# Fitting a helical minibinder to an ArsR family regulator

The target is an ArsR family transcriptional regulator from the Rhizobium/Agrobacterium group. The site is a largely hydrophobic surface, formed by helices and loops from both ends of the sequence shown here.

Target sequence: MIDIDASSTLLAAVANPHRLTIVLLLCERELCVTDIYEAIGLDQSAVSQHLRRLRDAGVVKTRKHMQLVFYRCENVAVKSLIDTLKELFPSLEPPRLRNEANIELRATVHGISAVRS

The starting minibinder, 92 residues long: MSRRIRRFLRGFRRDARRNVRQILRRRRHVDRRDIRRIRRLIFSFIDLFIAIIEIEAERGISEEEVERAAELLSIAAIGLLRSLLRREEEEQ

The predicted pose of the binder on its target:
């Protein structure tokens, strides 16, 4: 049986091109807000508002470590939806991350492992 | 994404939502709470697909491909809507 209310909340949260792109990124790895806005090309306040909406809907969670806030997608239903969408739309890929070396360094310092589906 | 595609998708979204409302308005025998829940789900489904089309359009798919995708979305949304309505009527 379809849970209409839960499905509506999840779909509404990701039904925006910027928020869908953010979720595509976070399904692959935990990132701080700087990594996200540089990848998307929006200013920090715009990305923060999108992240707030995603967090409020339970799509992403935060973790604080050494004065940085990291976002990750732990929601199994969201990850499953994204996997299905990527199968249906193979060109639906997250944007390229900028400064991959800095992201790798932060991952080492803050104990972040790559999110694997 | 071109200005023409953006205008087309806004118009498509408006028209699709209007069509859904009209279909739901005719189902007077379905509880209004269930009507609102079904409407919210269908609108979110439409919005998700439009978001995907917008991402693809930034990658340069043609206006013809956008229009075809919107046509398929309309068919799928109506199919989903009818399936949900049939389910609610069977549960009465």
């Amino acid at each position: 049986m379809i849970d209409i209310d839960a499905s509506s909340t999840l779909l509404a949260a990701v039904a925006n091109p910027h928020r869908l792109t953010i979720v595509l990124l976070l399904c692959e790895r935990e990132l701080c807000v700087t990594d996200i806005y540089e990848a998307i090309g929006l200013d920090q306040s715009a990305v923060s508002q999108h992240l707030r909406r995603l967090r409020d809907a339970g799509v992403v969670k935060t973790r604080k470590h050494m004065q940085l806030v990291f976002y990750r997608c732990e929601n199994v239903a969201v990850k499953s939806l994204i996997d299905t969408l990527k199968e249906l739309f193979p060109s639906l890929e997250p944007p390229r991350l900028r400064n991959e070396a800095n992201i790798e360094l932060r991952a080492t310092v803050h104990g972040i492992s790559a999110v694997r589906s | 994404m071109s200005r023409r595609i953006r205008r087309f998708l806004r118009g498509f979204r408006r028209d699709a939502r209007r069509n859904v409302r009209q279909i739901l308005r005719r189902r007077r025998h379905v509880d209004r709470r269930d009507i609102r829940r079904i409407r919210r789900l269908i609108f979110s489904f439409i919005d998700l697909f439009i978001a995907i089309i917008e991402i693809e359009a930034e990658r340069g798919i043609s206006e013809e491909e956008v229009e075809r995708a919107a046509e398929l979305l309309s068919i799928a949304a109506i199919g989903l809507l009818r399936s949900l309505l049939r389910r609610e009527e069977e549960e009465q």

All the structures and binding effects that follow are computed, and none has been measured.

The binder lays its second helix across the site, running from target I4 and D5, past L11, A15 and P17, to the loop holding F89, S91 and L92. Each design mutates the parent sequence, meaning the best binder so far, which changes only when a design improves on it.

## Along the second helix

Does R to A at position 37, with A to G at position 51, sacrifice binding strength? Yes, predicted strength falls sharply. In the parent sequence, R37 lies against target I4 and forms a salt bridge with D5, while binder A51 nestles against target N16 and P17. The mutant cannot be placed reliably, so any explanation is an inference: alanine gives up the charge pair, and glycine may loosen the helix.

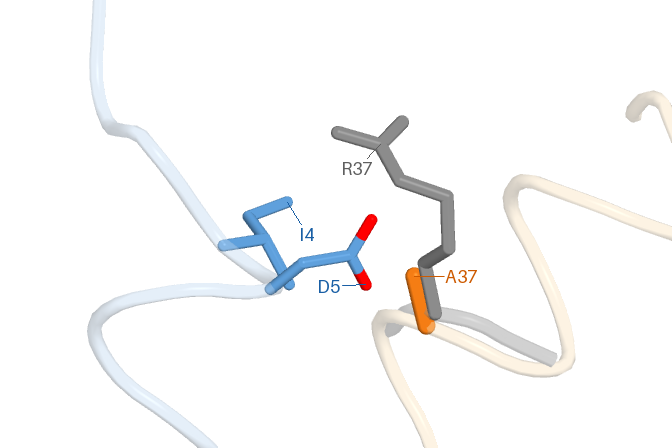
R to A at position 37, with the old side chain gray, the new one orange, and target I4 and D5 blue. In every panel, a dashed line is a polar contact in that particular model; some don't hold up in repeat predictions, and the text doesn't count them.

Can S to I at position 44, with E to Q at position 88, be regarded as beneficial? No, the pair is predicted to be highly detrimental. Binder S44 rests on target L11, and E88, on the binder's third helix, grazes target I4. Isoleucine branches close to the backbone and might fit awkwardly, but no dependable bound structure emerges to check this against.

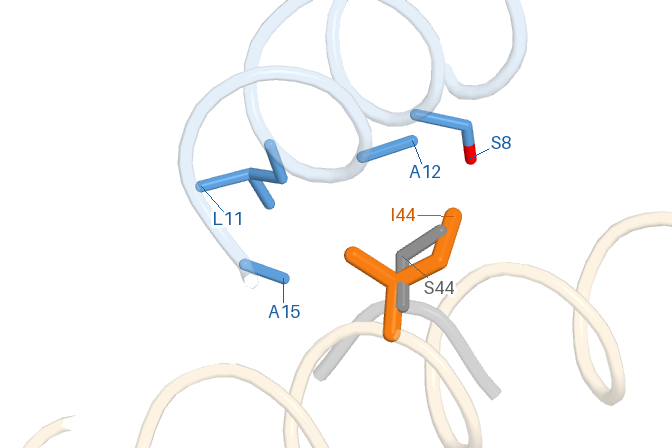
S to I at position 44, beside target S8, L11, A12 and A15.

Does R to K at position 40, with L to Q at position 48, leave binding intact? No, modelled binding is badly impaired, with no clear docking position. Binder R40 originally contacts target S8 and hydrogen bonds to T9, while binder L48 sits among target V14, A15 and L85. Burying a polar amide there is probably costly, though the shorter lysine may contribute.

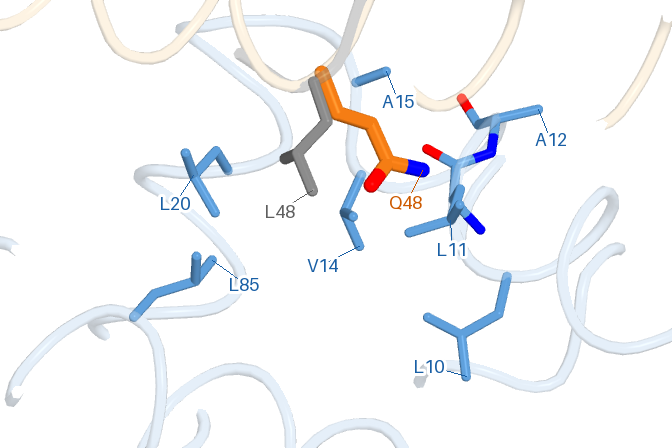
L to Q at position 48, overlaid on the parent's pose near target V14, A15 and L85.

How do L to R at position 41 and I to L at position 55 affect recognition of the target? Predicted recognition suffers greatly. Binder L41 lies along target I4, S7 and S8, and binder I55 meets target P17, L20 and L92. The mutant's placement is uncertain, and either the added charge or the altered branching could be responsible.

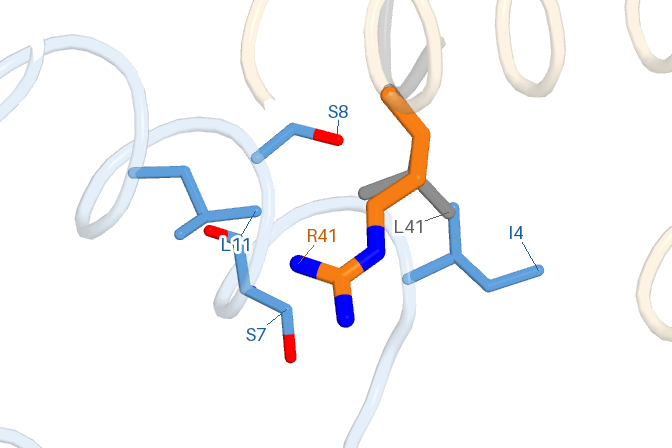
L to R at position 41, near target I4, S7, S8 and L11.

Does R to Y at position 37, on its own, cost binding strength? Yes, the computed loss is large, and the binder no longer docks convincingly. Tyrosine could in principle cover target I4, but it cannot replace the salt bridge to D5, which suggests that arginine's charge or flexible reach matters.

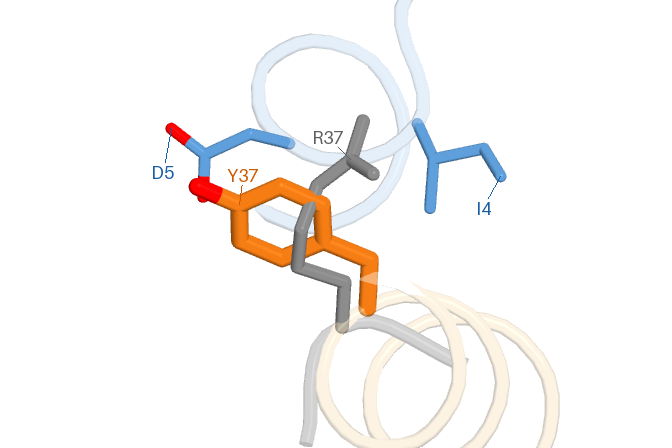
R to Y at position 37, beside target I4 and D5.

Is E to D at position 54 good for engagement of the target? No, predicted binding is weaker, though the drop is less severe. Binder E54 only brushes target P17, whereas D54 settles against it, and binder E56 gains contacts with target S91 and the L92 backbone. These gains don't explain the loss, but aspartate's poorer fit to helices might.

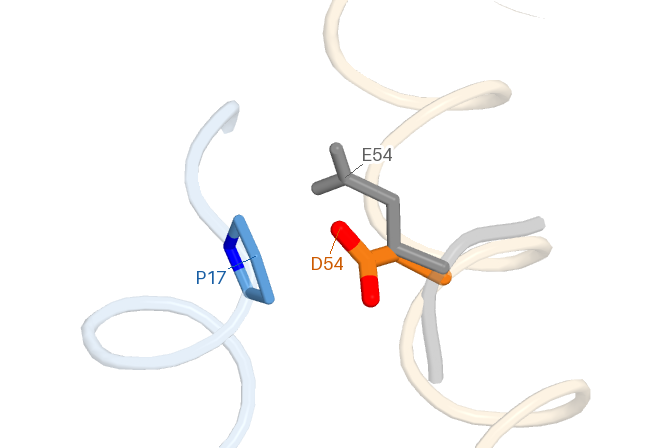
E to D at position 54, next to target P17.

Does binding survive R to K at position 37 with I to N at position 55? No, it is predicted to deteriorate sharply, leaving no trustworthy complex. Lysine keeps the charge but may reach target D5 less well, while asparagine brings a polar group to the hydrophobic patch of target P17, L20 and L92.

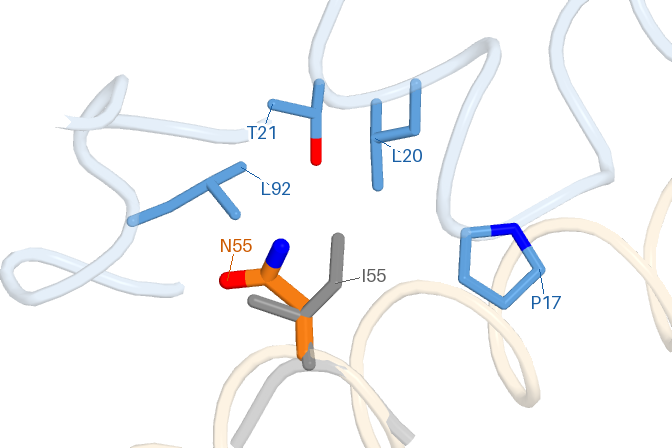
I to N at position 55, among target P17, L20, T21 and L92.

## The target's N-terminus and the central patch

What does R to Q at position 87 do for recognition? Predicted recognition improves, and Q87 joins the parent sequence. On the binder's third helix, R87 only skims target M1, I2 and I4. Glutamine fits against M1 and I2 and hydrogen bonds to the I2 backbone, so a shorter, neutral side chain seems to suit this end of the target. Binder L41, L48 and E56 also gain contact with target L11, L20 and S91, respectively.

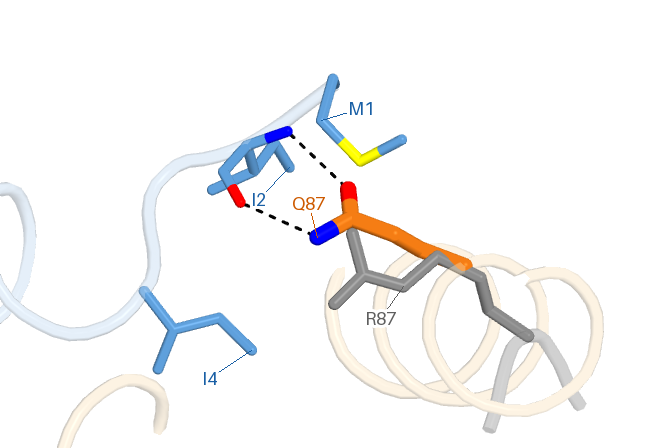
R to Q at position 87, beside target M1, I2 and I4.

Is strength sacrificed by F to L at position 45 with L to E at position 48? Yes, heavily, according to the prediction. Binder F45 makes only glancing contact with target L11, but binder L48 is surrounded by target V14, A15, L20, L81 and L85. A charge in that pocket is the likelier problem, although the mutations are not separated and the bound arrangement is unresolved.

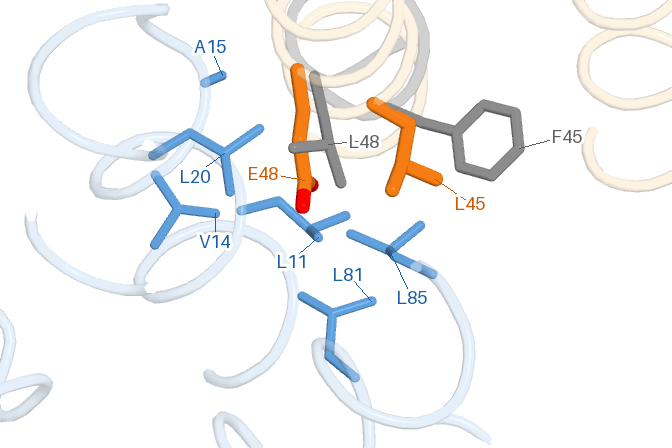
L to E at position 48 and F to L at position 45, overlaid on the parent's pose near target L11, V14, L20 and L85.

Can R to F at position 37, with L to I at position 41, count as beneficial? No, computed binding is far worse, with no settled placement. Phenylalanine cannot pair with the charge on target D5, and isoleucine may not reproduce leucine's fit against target I4, S7 and L11.

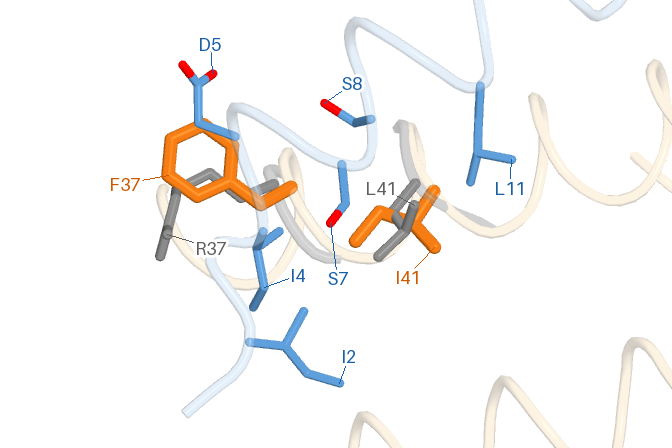
L to I at position 41 and R to F at position 37, near target I4, D5, S7 and L11.

## The S91 loop and the length of the helix

Does R to M at position 59 leave binding intact? Yes, predicted binding is essentially untouched, and the parent sequence keeps R59. Methionine swaps a hydrogen bond to the target S91 backbone for packing against that residue. Binder L48 and E56 shed some contacts too, so this edge appears forgiving.

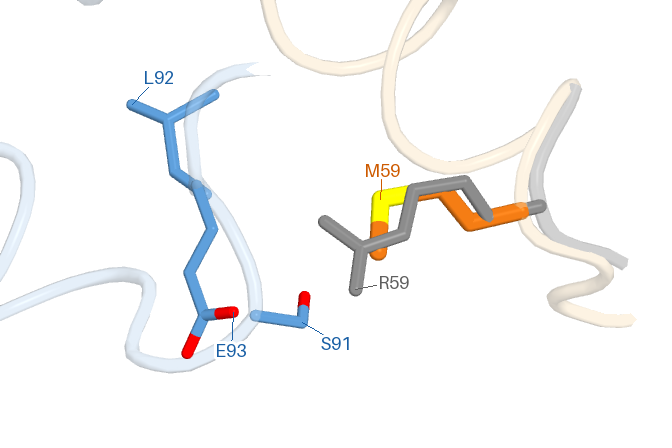
R to M at position 59, beside target S91, L92 and E93.

How does recognition respond to R to Q at position 40 with E to Q at position 56? It looks much the same in the model, and neither mutation is kept. Binder R40, which by now forms a salt bridge with target D5, becomes a glutamine that just reaches target S8. Binder Q56 retains the hydrogen bond to target S91 but loses the one to L92. Neither charge seems essential.

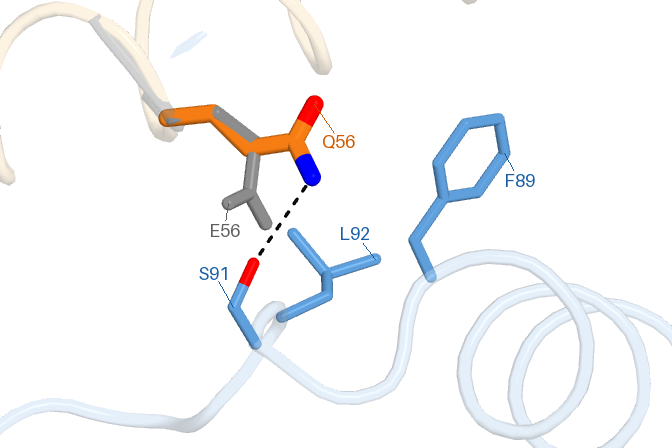
E to Q at position 56, near target F89, S91 and L92.

Does L to W at position 48, with I to R at position 55, give up binding strength? Yes, the predicted loss is large, and no credible complex forms. Tryptophan may overfill the pocket lined by target V14, L20 and L85, while arginine puts a charge where isoleucine meets target P17, L20 and L92.

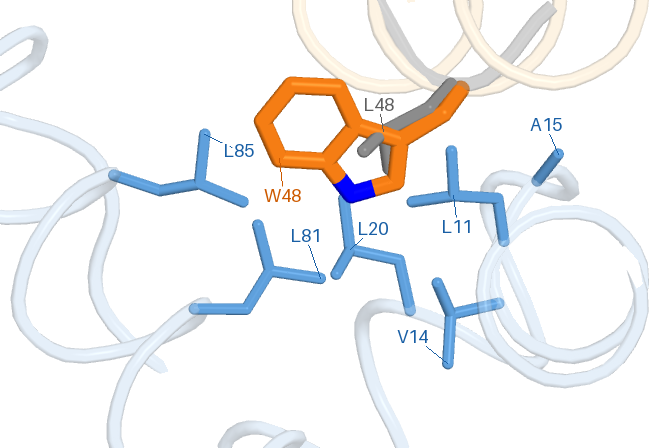
L to W at position 48, overlaid on the parent's pose among target V14, A15, L20, L81 and L85.

## Around target L11 and F89

Do S to L at position 44 and F to L at position 49 benefit engagement? Yes, modelled binding improves, and both enter the parent sequence. Binder L44 keeps serine's contacts with target L11 and A12 and adds S8. Binder L49 lets go of target F89, which binder E56 and L73 now touch instead. The salt bridge from binder R40 is among the contacts lost. Leucine's larger nonpolar surface at 44 plausibly helps, but the credit belongs to the pair.

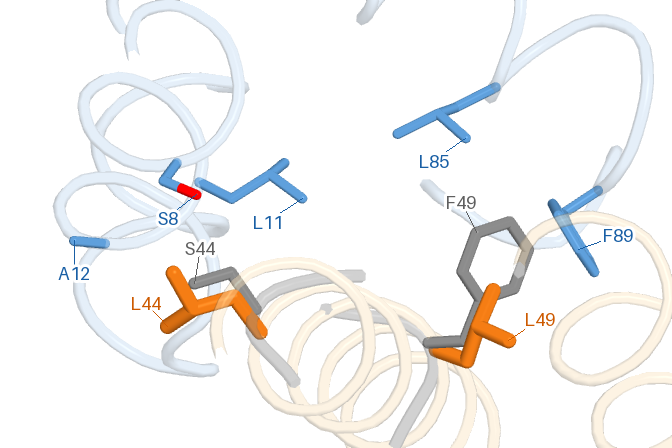
S to L at position 44 and F to L at position 49, with target S8, L11, A12 and F89.

Is binding preserved after L to V at position 41 and E to D at position 56? No, it is predicted to be severely impaired, and the docking becomes uncertain. Both side chains get shorter and less suited to a helix. Valine may fall short of target I4 and S7, and aspartate of target F89 and S91.

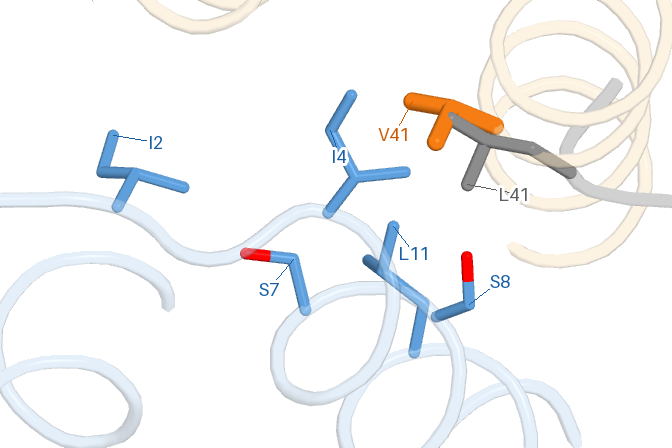
L to V at position 41, near target I4, S7, S8 and L11.

What happens to recognition with I to F at position 38 and L to P at position 44? It suffers badly in the prediction. Binder F38 firms up a marginal contact with target I4, while binder P44 keeps target L11 and A12 but loses S8. Elsewhere, some contacts with target F89 and I2 disappear as others form around V14, P17 and L20. Proline lacks the backbone hydrogen bond donor a helix needs, so distortion is a reasonable suspect.

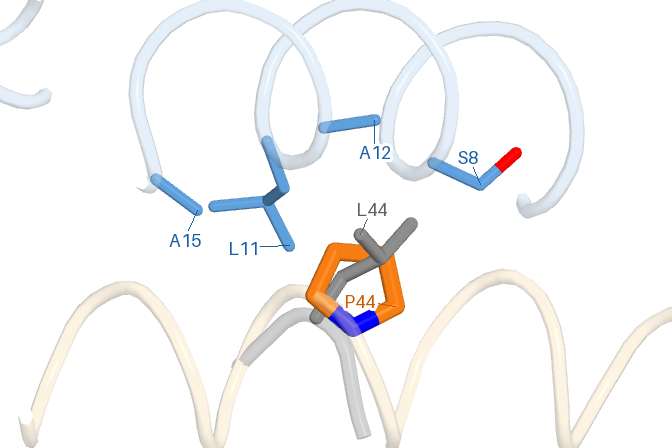
L to P at position 44, beside target S8, L11, A12 and A15.

Does I to A at position 52, with E to L at position 56, sacrifice strength? No, predicted strength improves, and both mutations are carried forward. Binder A52 gives up target L85 but still meets F89 and L92. Binder L56 keeps target F89 and S91 and adds L92, while binder L48 regains target V14, L20 and L81. A smaller residue beside a more hydrophobic one may let the helix sit more snugly.

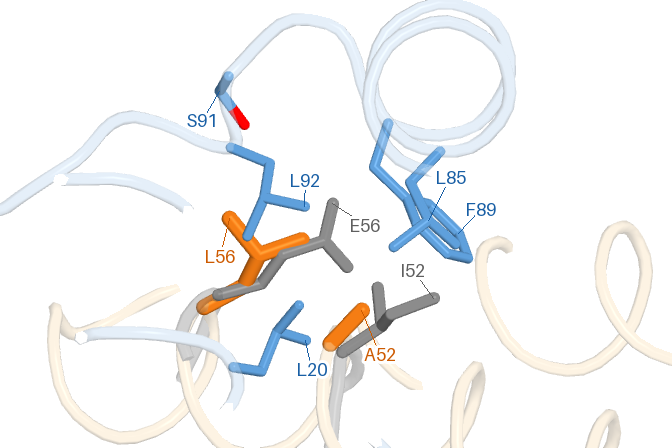
I to A at position 52 and E to L at position 56, near target L85, F89, S91 and L92.

Can L to G at position 48, with A to D at position 51, be called beneficial? No, it is computed to be very damaging, and the binder finds no reliable position. Glycine removes the side chain that fills the target's central pocket, and aspartate probably crowds the close approach to target N16 and P17.

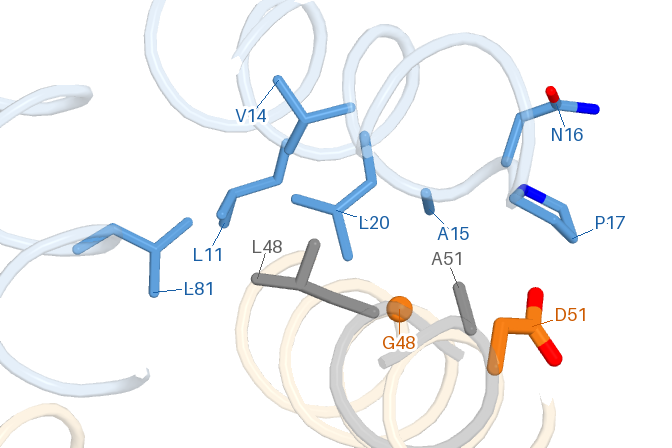
L to G at position 48 and A to D at position 51, with target V14, A15, N16, P17 and L20.

## What this target wants from a binder

The best design combines S to L at position 44, F to L at 49, I to A at 52, E to L at 56 and R to Q at 87. It is predicted to bind far better than the starting design, with a confidently modelled interface.

Its sequence: MSRRIRRFLRGFRRDARRNVRQILRRRRHVDRRDIRRIRRLIFLFIDLLIAAIEILAERGISEEEVERAAELLSIAAIGLLRSLLRQEEEEQ

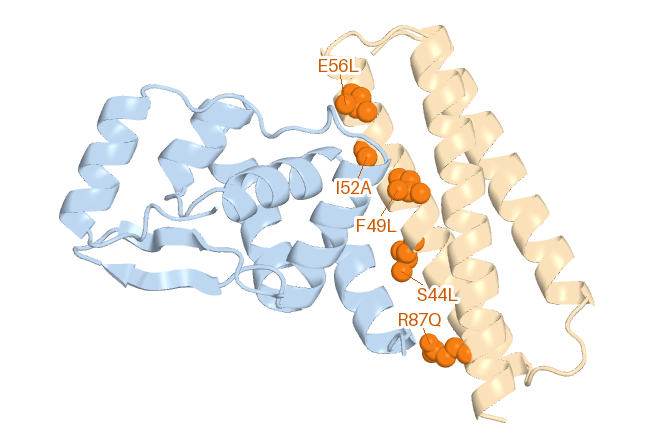
The whole final complex, with the target pale blue, the binder pale orange and the side chains that differ from the start as orange spheres.

The predictions favor an unbroken helix with a hydrophobic face. Binder L41 and L44 cover the target's first helix, binder L48 fills the pocket between target V14, A15, L20, L81 and L85, and binder I55 meets target P17, L20, T21 and L92. Small alanines fit at 51 and 52, the latter paired with leucine at 56 against the target's F89 loop.

Near the target's N-terminus, they favor specific polar partners: arginine at 37 for target D5, and glutamine at 87 for the target I2 backbone. Binder positions 40 and 59 appear more tolerant.

The predictions argue against replacing binder R37 or shortening E54 to aspartate. They also disfavor proline or glycine within the binding helix, polar or oversized residues at 48 and 55, and substitutes for leucine at 41, though these last lessons rest on paired mutations whose separate effects are unknown.